The binder covers a patch of β-sheet on a WGR domain-containing protein from Ottowia, along with a loop that joins two of the strands and carries a leucine and a phenylalanine at its tip. The binder is an antibody Fv. Its structures and all effects on binding come from computational prediction, not from measurement.

Target: MQDSSQLHDLTRYPLRWEHEEKARYYEVRVCRDLFGAAVVLCHWGGIGSKLGGSQEKVVAEQSLATVLAQISRRRVQRGYAPRPA

Starting design: VH: EVQLQQSGAELVRPGALVKLSCKASGFTLSNNPIHWVKQRPEQGLEWIGWIKPSYGEEIYDPRFRGKASITADTSSNTAYLQLSSLTSEDAAVYYCATFLKKGSLRYLYWGQGTTLTVSA VL: DIQMTQSPSSLFASLGGKVTITCKASQDIYKLLAWFQHKPGKGPRLLIHYAKNLSPGIPSRFSGSGSGRDYSFSISNLEPEDIATYYCLQSFSPYTFGGGTKLEIK

Folding the sequences together gives this model.
Amino acid sequence: MQDSSQLHDLTRYPLRWEHEEKARYYEVRVCRDLFGAAVVLCHWGGIGSKLGGSQEKVVAEQSLATVLAQISRRRVQRGYAPRPA
Amino acid sequence: EVQLQQSGAELVRPGALVKLSCKASGFTLSNNPIHWVKQRPEQGLEWIGWIKPSYGEEIYDPRFRGKASITADTSSNTAYLQLSSLTSEDAAVYYCATFLKKGSLRYLYWGQGTTLTVSA
Amino acid sequence: DIQMTQSPSSLFASLGGKVTITCKASQDIYKLLAWFQHKPGKGPRLLIHYAKNLSPGIPSRFSGSGSGRDYSFSISNLEPEDIATYYCLQSFSPYTFGGGTKLEIK
Repeated sequence: MQDSSQLHDLTRYPLRWEHEEKARYYEVRVCRDLFGAAVVLCHWGGIGSKLGGSQEKVVAEQSLATVLAQISRRRVQRGYAPRPA
Repeated sequence: EVQLQQSGAELVRPGALVKLSCKASGFTLSNNPIHWVKQRPEQGLEWIGWIKPSYGEEIYDPRFRGKASITADTSSNTAYLQLSSLTSEDAAVYYCATFLKKGSLRYLYWGQGTTLTVSA
Repeated sequence: DIQMTQSPSSLFASLGGKVTITCKASQDIYKLLAWFQHKPGKGPRLLIHYAKNLSPGIPSRFSGSGSGRDYSFSISNLEPEDIATYYCLQSFSPYTFGGGTKLEIK
């Protein structure tokens, strides 16, 4: 199982997926909140738009890798392609 | 009862080093972050950094890198803030704080503050 | 380095009234914003976290909103105990307080 401390390395983020045909993006970041808990930050919108949606989700450390993997699978299933950092 | 007991007021000379303490009771330091905050009347509140001993993780505001060093001693349940190369800009009240989870609820606890005076 | 611009720096209000304080971040902070009440001689009291979530024991007359870079905090039905200085804090990367707002009530 991947060490969750490396998932908090800021240089890994954002993880970004783009839907080329729809011109939309989805980004994910991980950080710690005031309470020391892992937070998965999701941000999405139209490519080139200043507007978009966002959501935060507090995640248990042991679940963090699984949650990120689930997000990646769901983006690919919906026609998004990952972009290199 | 959760309590953060800070060390007493300090009067120090410019260029010196000081180490402030924050002793925790009612919870275990190792699994809970300890934040340090600087307060000056004209500048308001400034976040210095935090430590989470179980991860060996320390994070600092860039303005305090090289100035502040945050450590913890889990055997005495005490966190420390060390300030080096003191100047008049370092004269302030320093607080430690922790955010604790009790069940599903989250609480903030503060120490009483430590006044640091830097003699001219 | 994320800067937080809090306004106004001070204000007067009447008992029973409503005040609104704003904080603007220099970049998106993804709703990782808290609001604190600070009274002399005490450590700050956490009122709101995640931009809009009331902390335990905080009355519903306190509220917060916002997203992206722009955040607001309001106190309705003002009481004498609300005389304090209020601060926002971003906790995205690393942590930065706003400059504070001193609230006076007549």

Numbering is sequential along each chain rather than following an antibody scheme. Binder residues carry a VH or VL label, and unlabelled residues belong to the target. Each mutant is built on and compared with the best design so far, the incumbent.

The first mutant combines VH S54R, at a CDR-H2 serine with no steady target contact, and VL S91L, at a CDR-L3 serine that lies against L34. Predicted binding is weaker. The arginine finds no partner, the leucine still meets L34, and VL H49 loses F35. Extra bulk beside the loop tip may be responsible, though the changes are not separated.

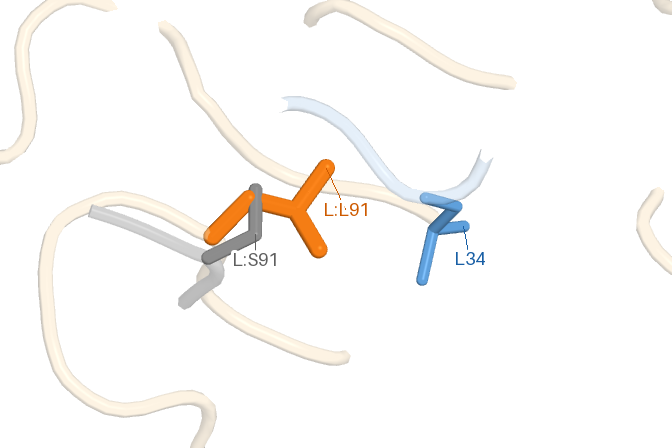
VL S91L beside target L34, with the old side chain gray, the new one orange and the target blue. Here and below, any dashes link polar atoms that lie close in one sampled model; only those that persist from model to model count as bonds in the text.

VH Y55L replaces a CDR-H2 tyrosine resting on R32 and E61, while VL L32W replaces a CDR-L1 leucine touching L41. The modelled interface deteriorates sharply. No reliable pose emerges, so lost tyrosine packing and crowding by tryptophan are only possible explanations.

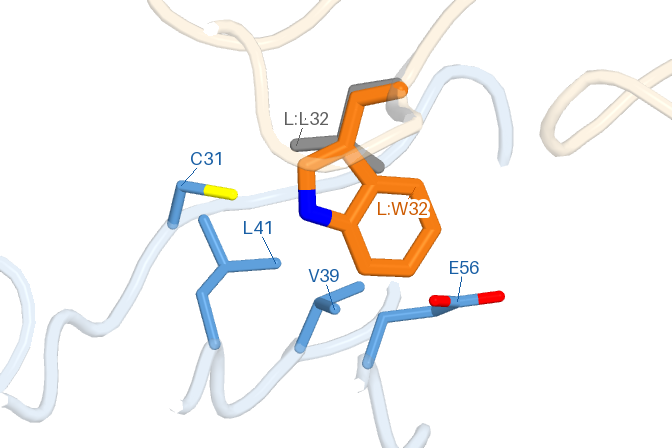
VL L32W laid onto the earlier pose, with target C31, V39, L41 and E56.

VH Y55W alters the same tyrosine, alongside VH F99W at a CDR-H3 phenylalanine that contacts L34 and F35. Predicted affinity is much lower. The complex cannot be placed with confidence; perhaps one or both sites lack room for an indole.

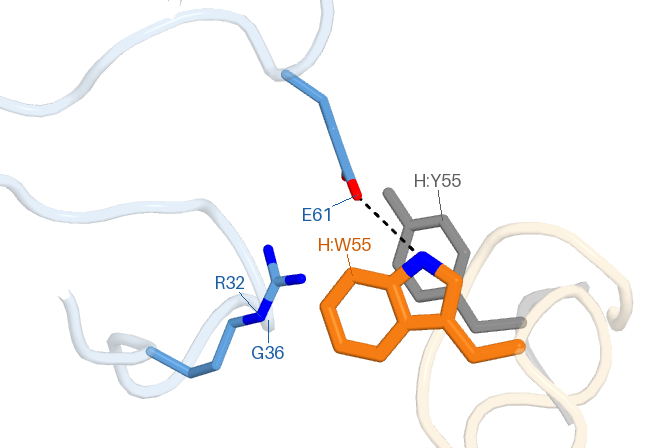
VH Y55W with target R32, G36 and E61.

Next come VH W50S and VL Y95V. The CDR-H2 tryptophan covers R32 and G36, and the CDR-L3 tyrosine touches L34 and hydrogen-bonds to the D33 backbone. The pair is expected to reduce affinity. The serine loses steady contact, the valine only grazes L34, and VL contacts with R29 and L41 thin out. Removing both rings probably leaves the loop poorly enclosed.

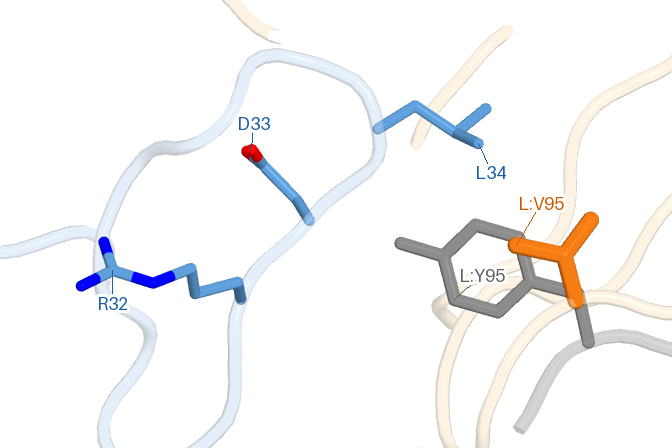
VL Y95V with target R32, D33 and L34.

VH Y55S takes the ring away from R32 and E61, and VL A34M lengthens a CDR-L1 alanine that just reaches L34. Predicted binding is greatly reduced, and the pose is unresolved. Leucine, tryptophan and serine at VH 55 all accompany large losses, suggesting that tyrosine suits the site, although each comes with another change.

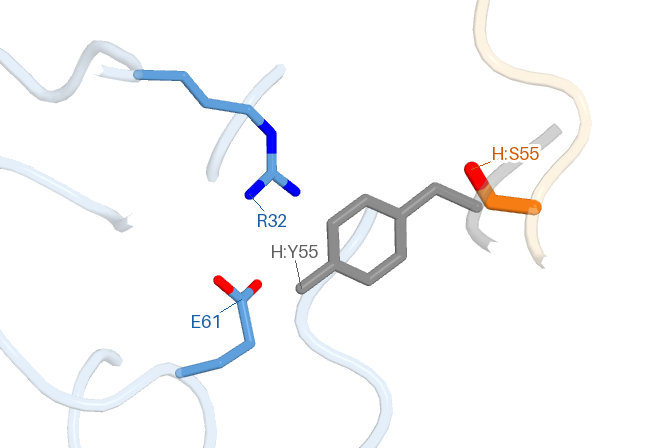
VH Y55S with target R32 and E61.

VH F99T shrinks the residue against L34 and F35. With it come VL S91L, beside L34, and VL S93P, at a CDR-L3 serine that brushes L10. Predicted binding is essentially unchanged, and the incumbent stays. The threonine keeps F35, the leucine keeps L34 and the proline reaches T11 and C31, while VL Y30 loses its hydrogen bond to R29. Gains and losses may cancel.

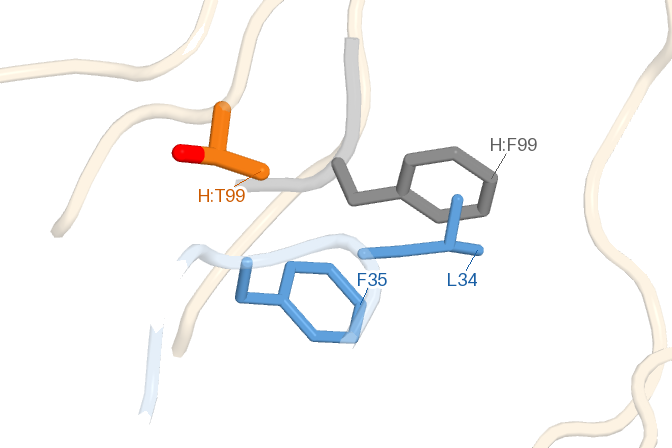
VH F99T with target L34 and F35.

VH K52I is paired with VH F99T, again at the phenylalanine against L34 and F35. The CDR-H2 lysine hydrogen-bonds to the G36 backbone and sits near the positive charge of R32. The modelled interface improves, and both changes are carried forward. The isoleucine packs against R32, the threonine touches F35 and hydrogen-bonds to its backbone, and VH L108 and VL L46 close in on F35. Relief of charge repulsion and a better-seated loop are both plausible causes.

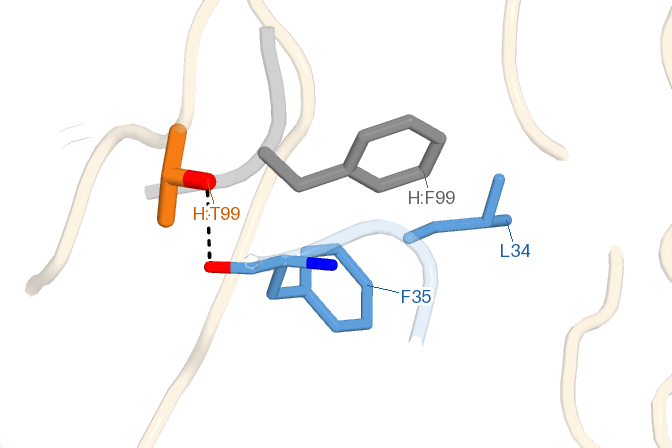
VH F99T with target L34 and F35.

VH L108K alters the CDR-H3 leucine now against F35, and VL F92Q alters a CDR-L3 phenylalanine lying on R29 and L41. Predicted affinity is far lower. There is no trustworthy pose to inspect, but charged or polar groups would be poor partners for the hydrophobic F35 and L41.

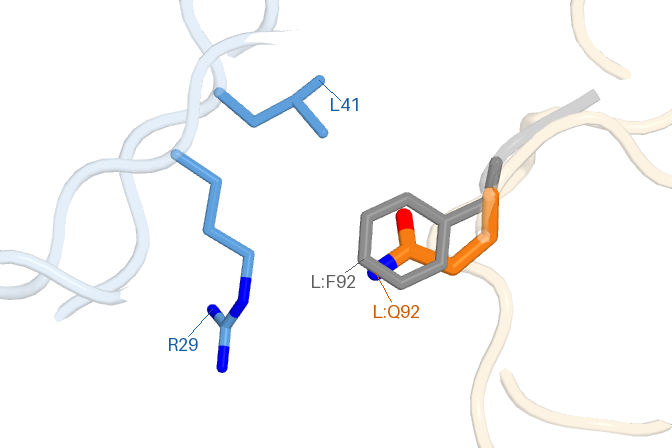
VL F92Q laid onto the earlier pose, with target R29 and L41.

VH T99L replaces the threonine bonded to the F35 backbone. VL Y95K replaces the tyrosine that touches L34 and now bonds to the backbone of R32 and D33. Predicted binding is weaker. The leucine contacts L34 and F35 without a hydrogen bond, and the lysine keeps L34 and the R32 bond. VH P33, VH I52 and VH L108 all lose packing, which suggests the loop sits less snugly.

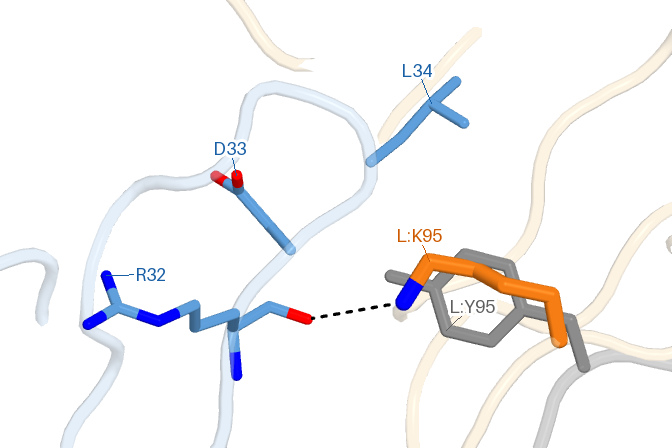
VL Y95K with target R32, D33 and L34.

VH R106I changes a CDR-H3 arginine lying on F35, while VL A34H and VL S91Y enlarge small residues bordering L34. Together they are expected to reduce affinity greatly. The prediction yields no dependable pose. The added rings may overfill the space around L34, though losing the arginine could also matter.

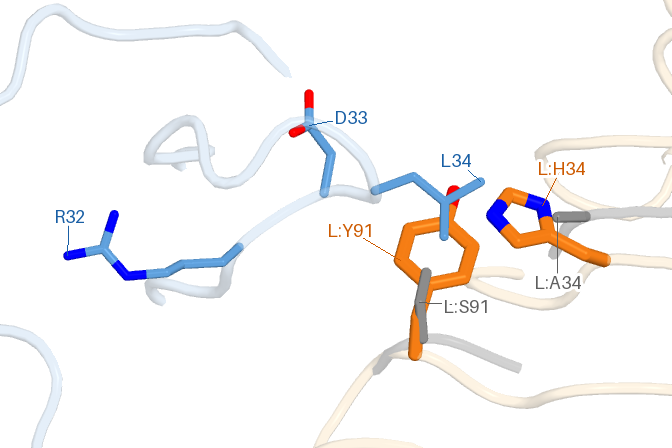
VL S91Y and VL A34H with target R32, D33 and L34.

VL H49G removes a framework side chain from F35, and VL Y95D replaces the tyrosine against L34 and the loop backbone. The modelled interface deteriorates. The glycine makes no steady contact, the aspartate scarcely reaches L34, and VH L108 also leaves F35. Reduced cover for F35 is a likely contributor.

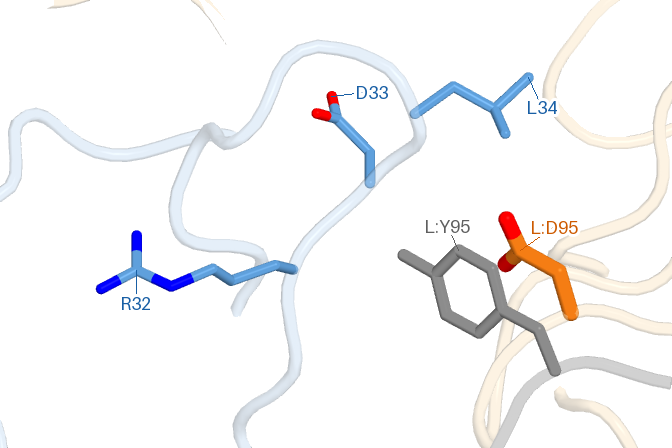
VL Y95D with target R32, D33 and L34.

VL Y95D returns at that tyrosine, now with VH L108A at the leucine touching F35. Predicted affinity is about the same, so neither is kept. The alanine loses contact and the aspartate only skims L34, but VH T99 and VL L89 take up packing on L34. Neither original side chain seems indispensable, which points tentatively to VL H49G in the previous loss.

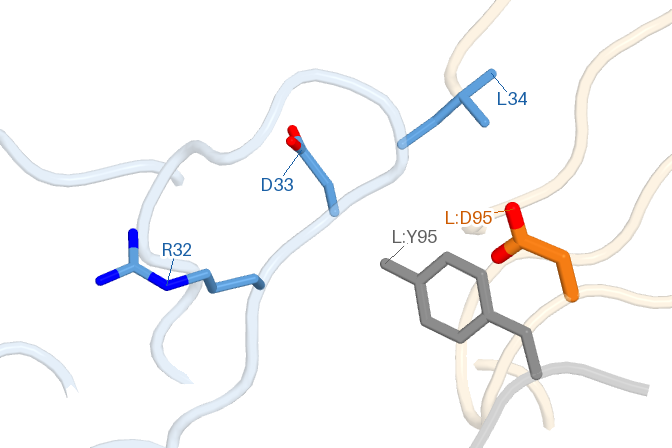
VL Y95D with target R32, D33 and L34.

VH P33F changes a CDR-H1 proline against F35 and G36, VH L108V shortens the leucine on F35, and VL Y30F removes the hydroxyl from a CDR-L1 tyrosine that bonds to R29 and lies on R29 and L41. Predicted binding is much weaker. The pose shifts: VH F33 contacts R32 and G36, which VH W50 loses, and VH H35 gives up its bond to the L34 backbone. The valine barely reaches the loop, and VL F30 keeps only L41. The ring at VH 33 may be displacing the loop.

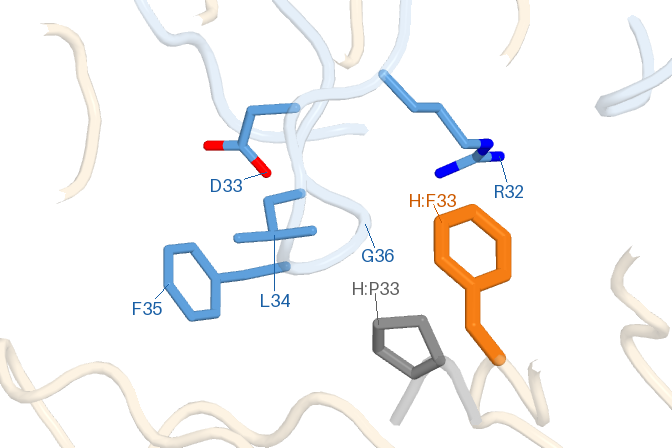
VH P33F with target R32, D33, L34, F35 and G36.

VH L100F alters a CDR-H3 leucine with no steady contact. It comes with VL F92M, at the phenylalanine on R29 and L41, and VL Y95F, at the tyrosine against L34 and the loop backbone. Predicted affinity is higher, and all three changes join the incumbent. VH F100 only grazes F35, VL M92 packs on C31 and L41, and VL F95 on D33 and L34. VL S93 gains a backbone-to-backbone hydrogen bond with R32, and VL D28 bonds to S54, although VH L108 leaves F35. A closer fit of CDR-L3 along the strand may explain the gain.

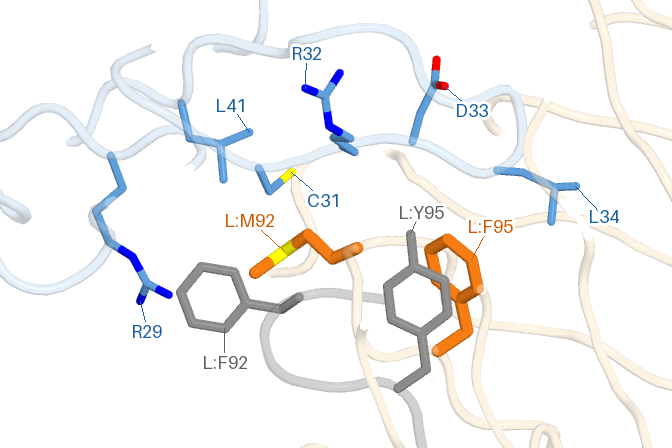
VL F92M and VL Y95F with target R29, C31, R32, D33, L34 and L41.

VH S54R and VL S91L are tried on this background, where the VH serine still has no partner and the VL serine still meets L34. Predicted binding is reduced. The arginine remains unengaged and the leucine touches L34, but the new contacts with C31, S54 and the R32 backbone disappear. The leucine may nudge CDR-L3 out of place, though it is tolerated in the mutant containing VL S93P.

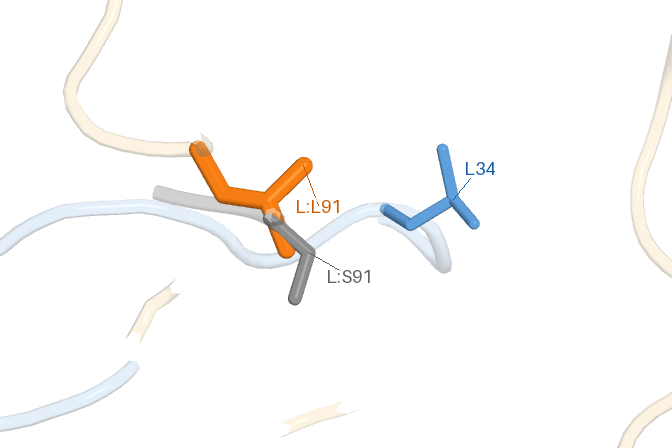
VL S91L with target L34.

The best design carries VH K52I, VH F99T, VH L100F, VL F92M and VL Y95F. Its predicted binding is far stronger than that of the start, and its modelled interface is moderately confident.

Final design: VH: EVQLQQSGAELVRPGALVKLSCKASGFTLSNNPIHWVKQRPEQGLEWIGWIIPSYGEEIYDPRFRGKASITADTSSNTAYLQLSSLTSEDAAVYYCATTFKKGSLRYLYWGQGTTLTVSA VL: DIQMTQSPSSLFASLGGKVTITCKASQDIYKLLAWFQHKPGKGPRLLIHYAKNLSPGIPSRFSGSGSGRDYSFSISNLEPEDIATYYCLQSMSPFTFGGGTKLEIK

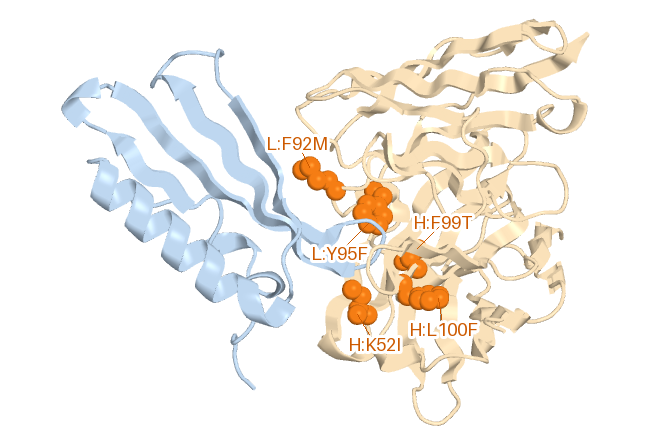
The final complex, with the target pale blue, the binder pale orange and side chains that differ from the start as orange spheres.

The predictions favor a close, largely hydrophobic enclosure of L34 and F35, with hydrogen bonds to the loop backbone. VH P33, VH R106, VL L46 and VL H49 surround F35, VL S91 and VL F95 meet L34, and VH H35 and the small, polar VH T99 bond to the L34 backbone. At R32 they favor aromatic cover from VH W50 and VH Y55, a salt bridge from VH E57 and a nonpolar residue at VH 52. On the sheet, the hydrophobic VL M92 covers C31 and L41, with VL Y30 beside it on L41 and S54.

They argue against replacing VH Y55, placing large rings at VH 33, VL 34 or VL 91, stripping VL H49, or bringing positive charge near R32 or F35. Because every mutant combines changes, these preferences remain inferences about individual positions.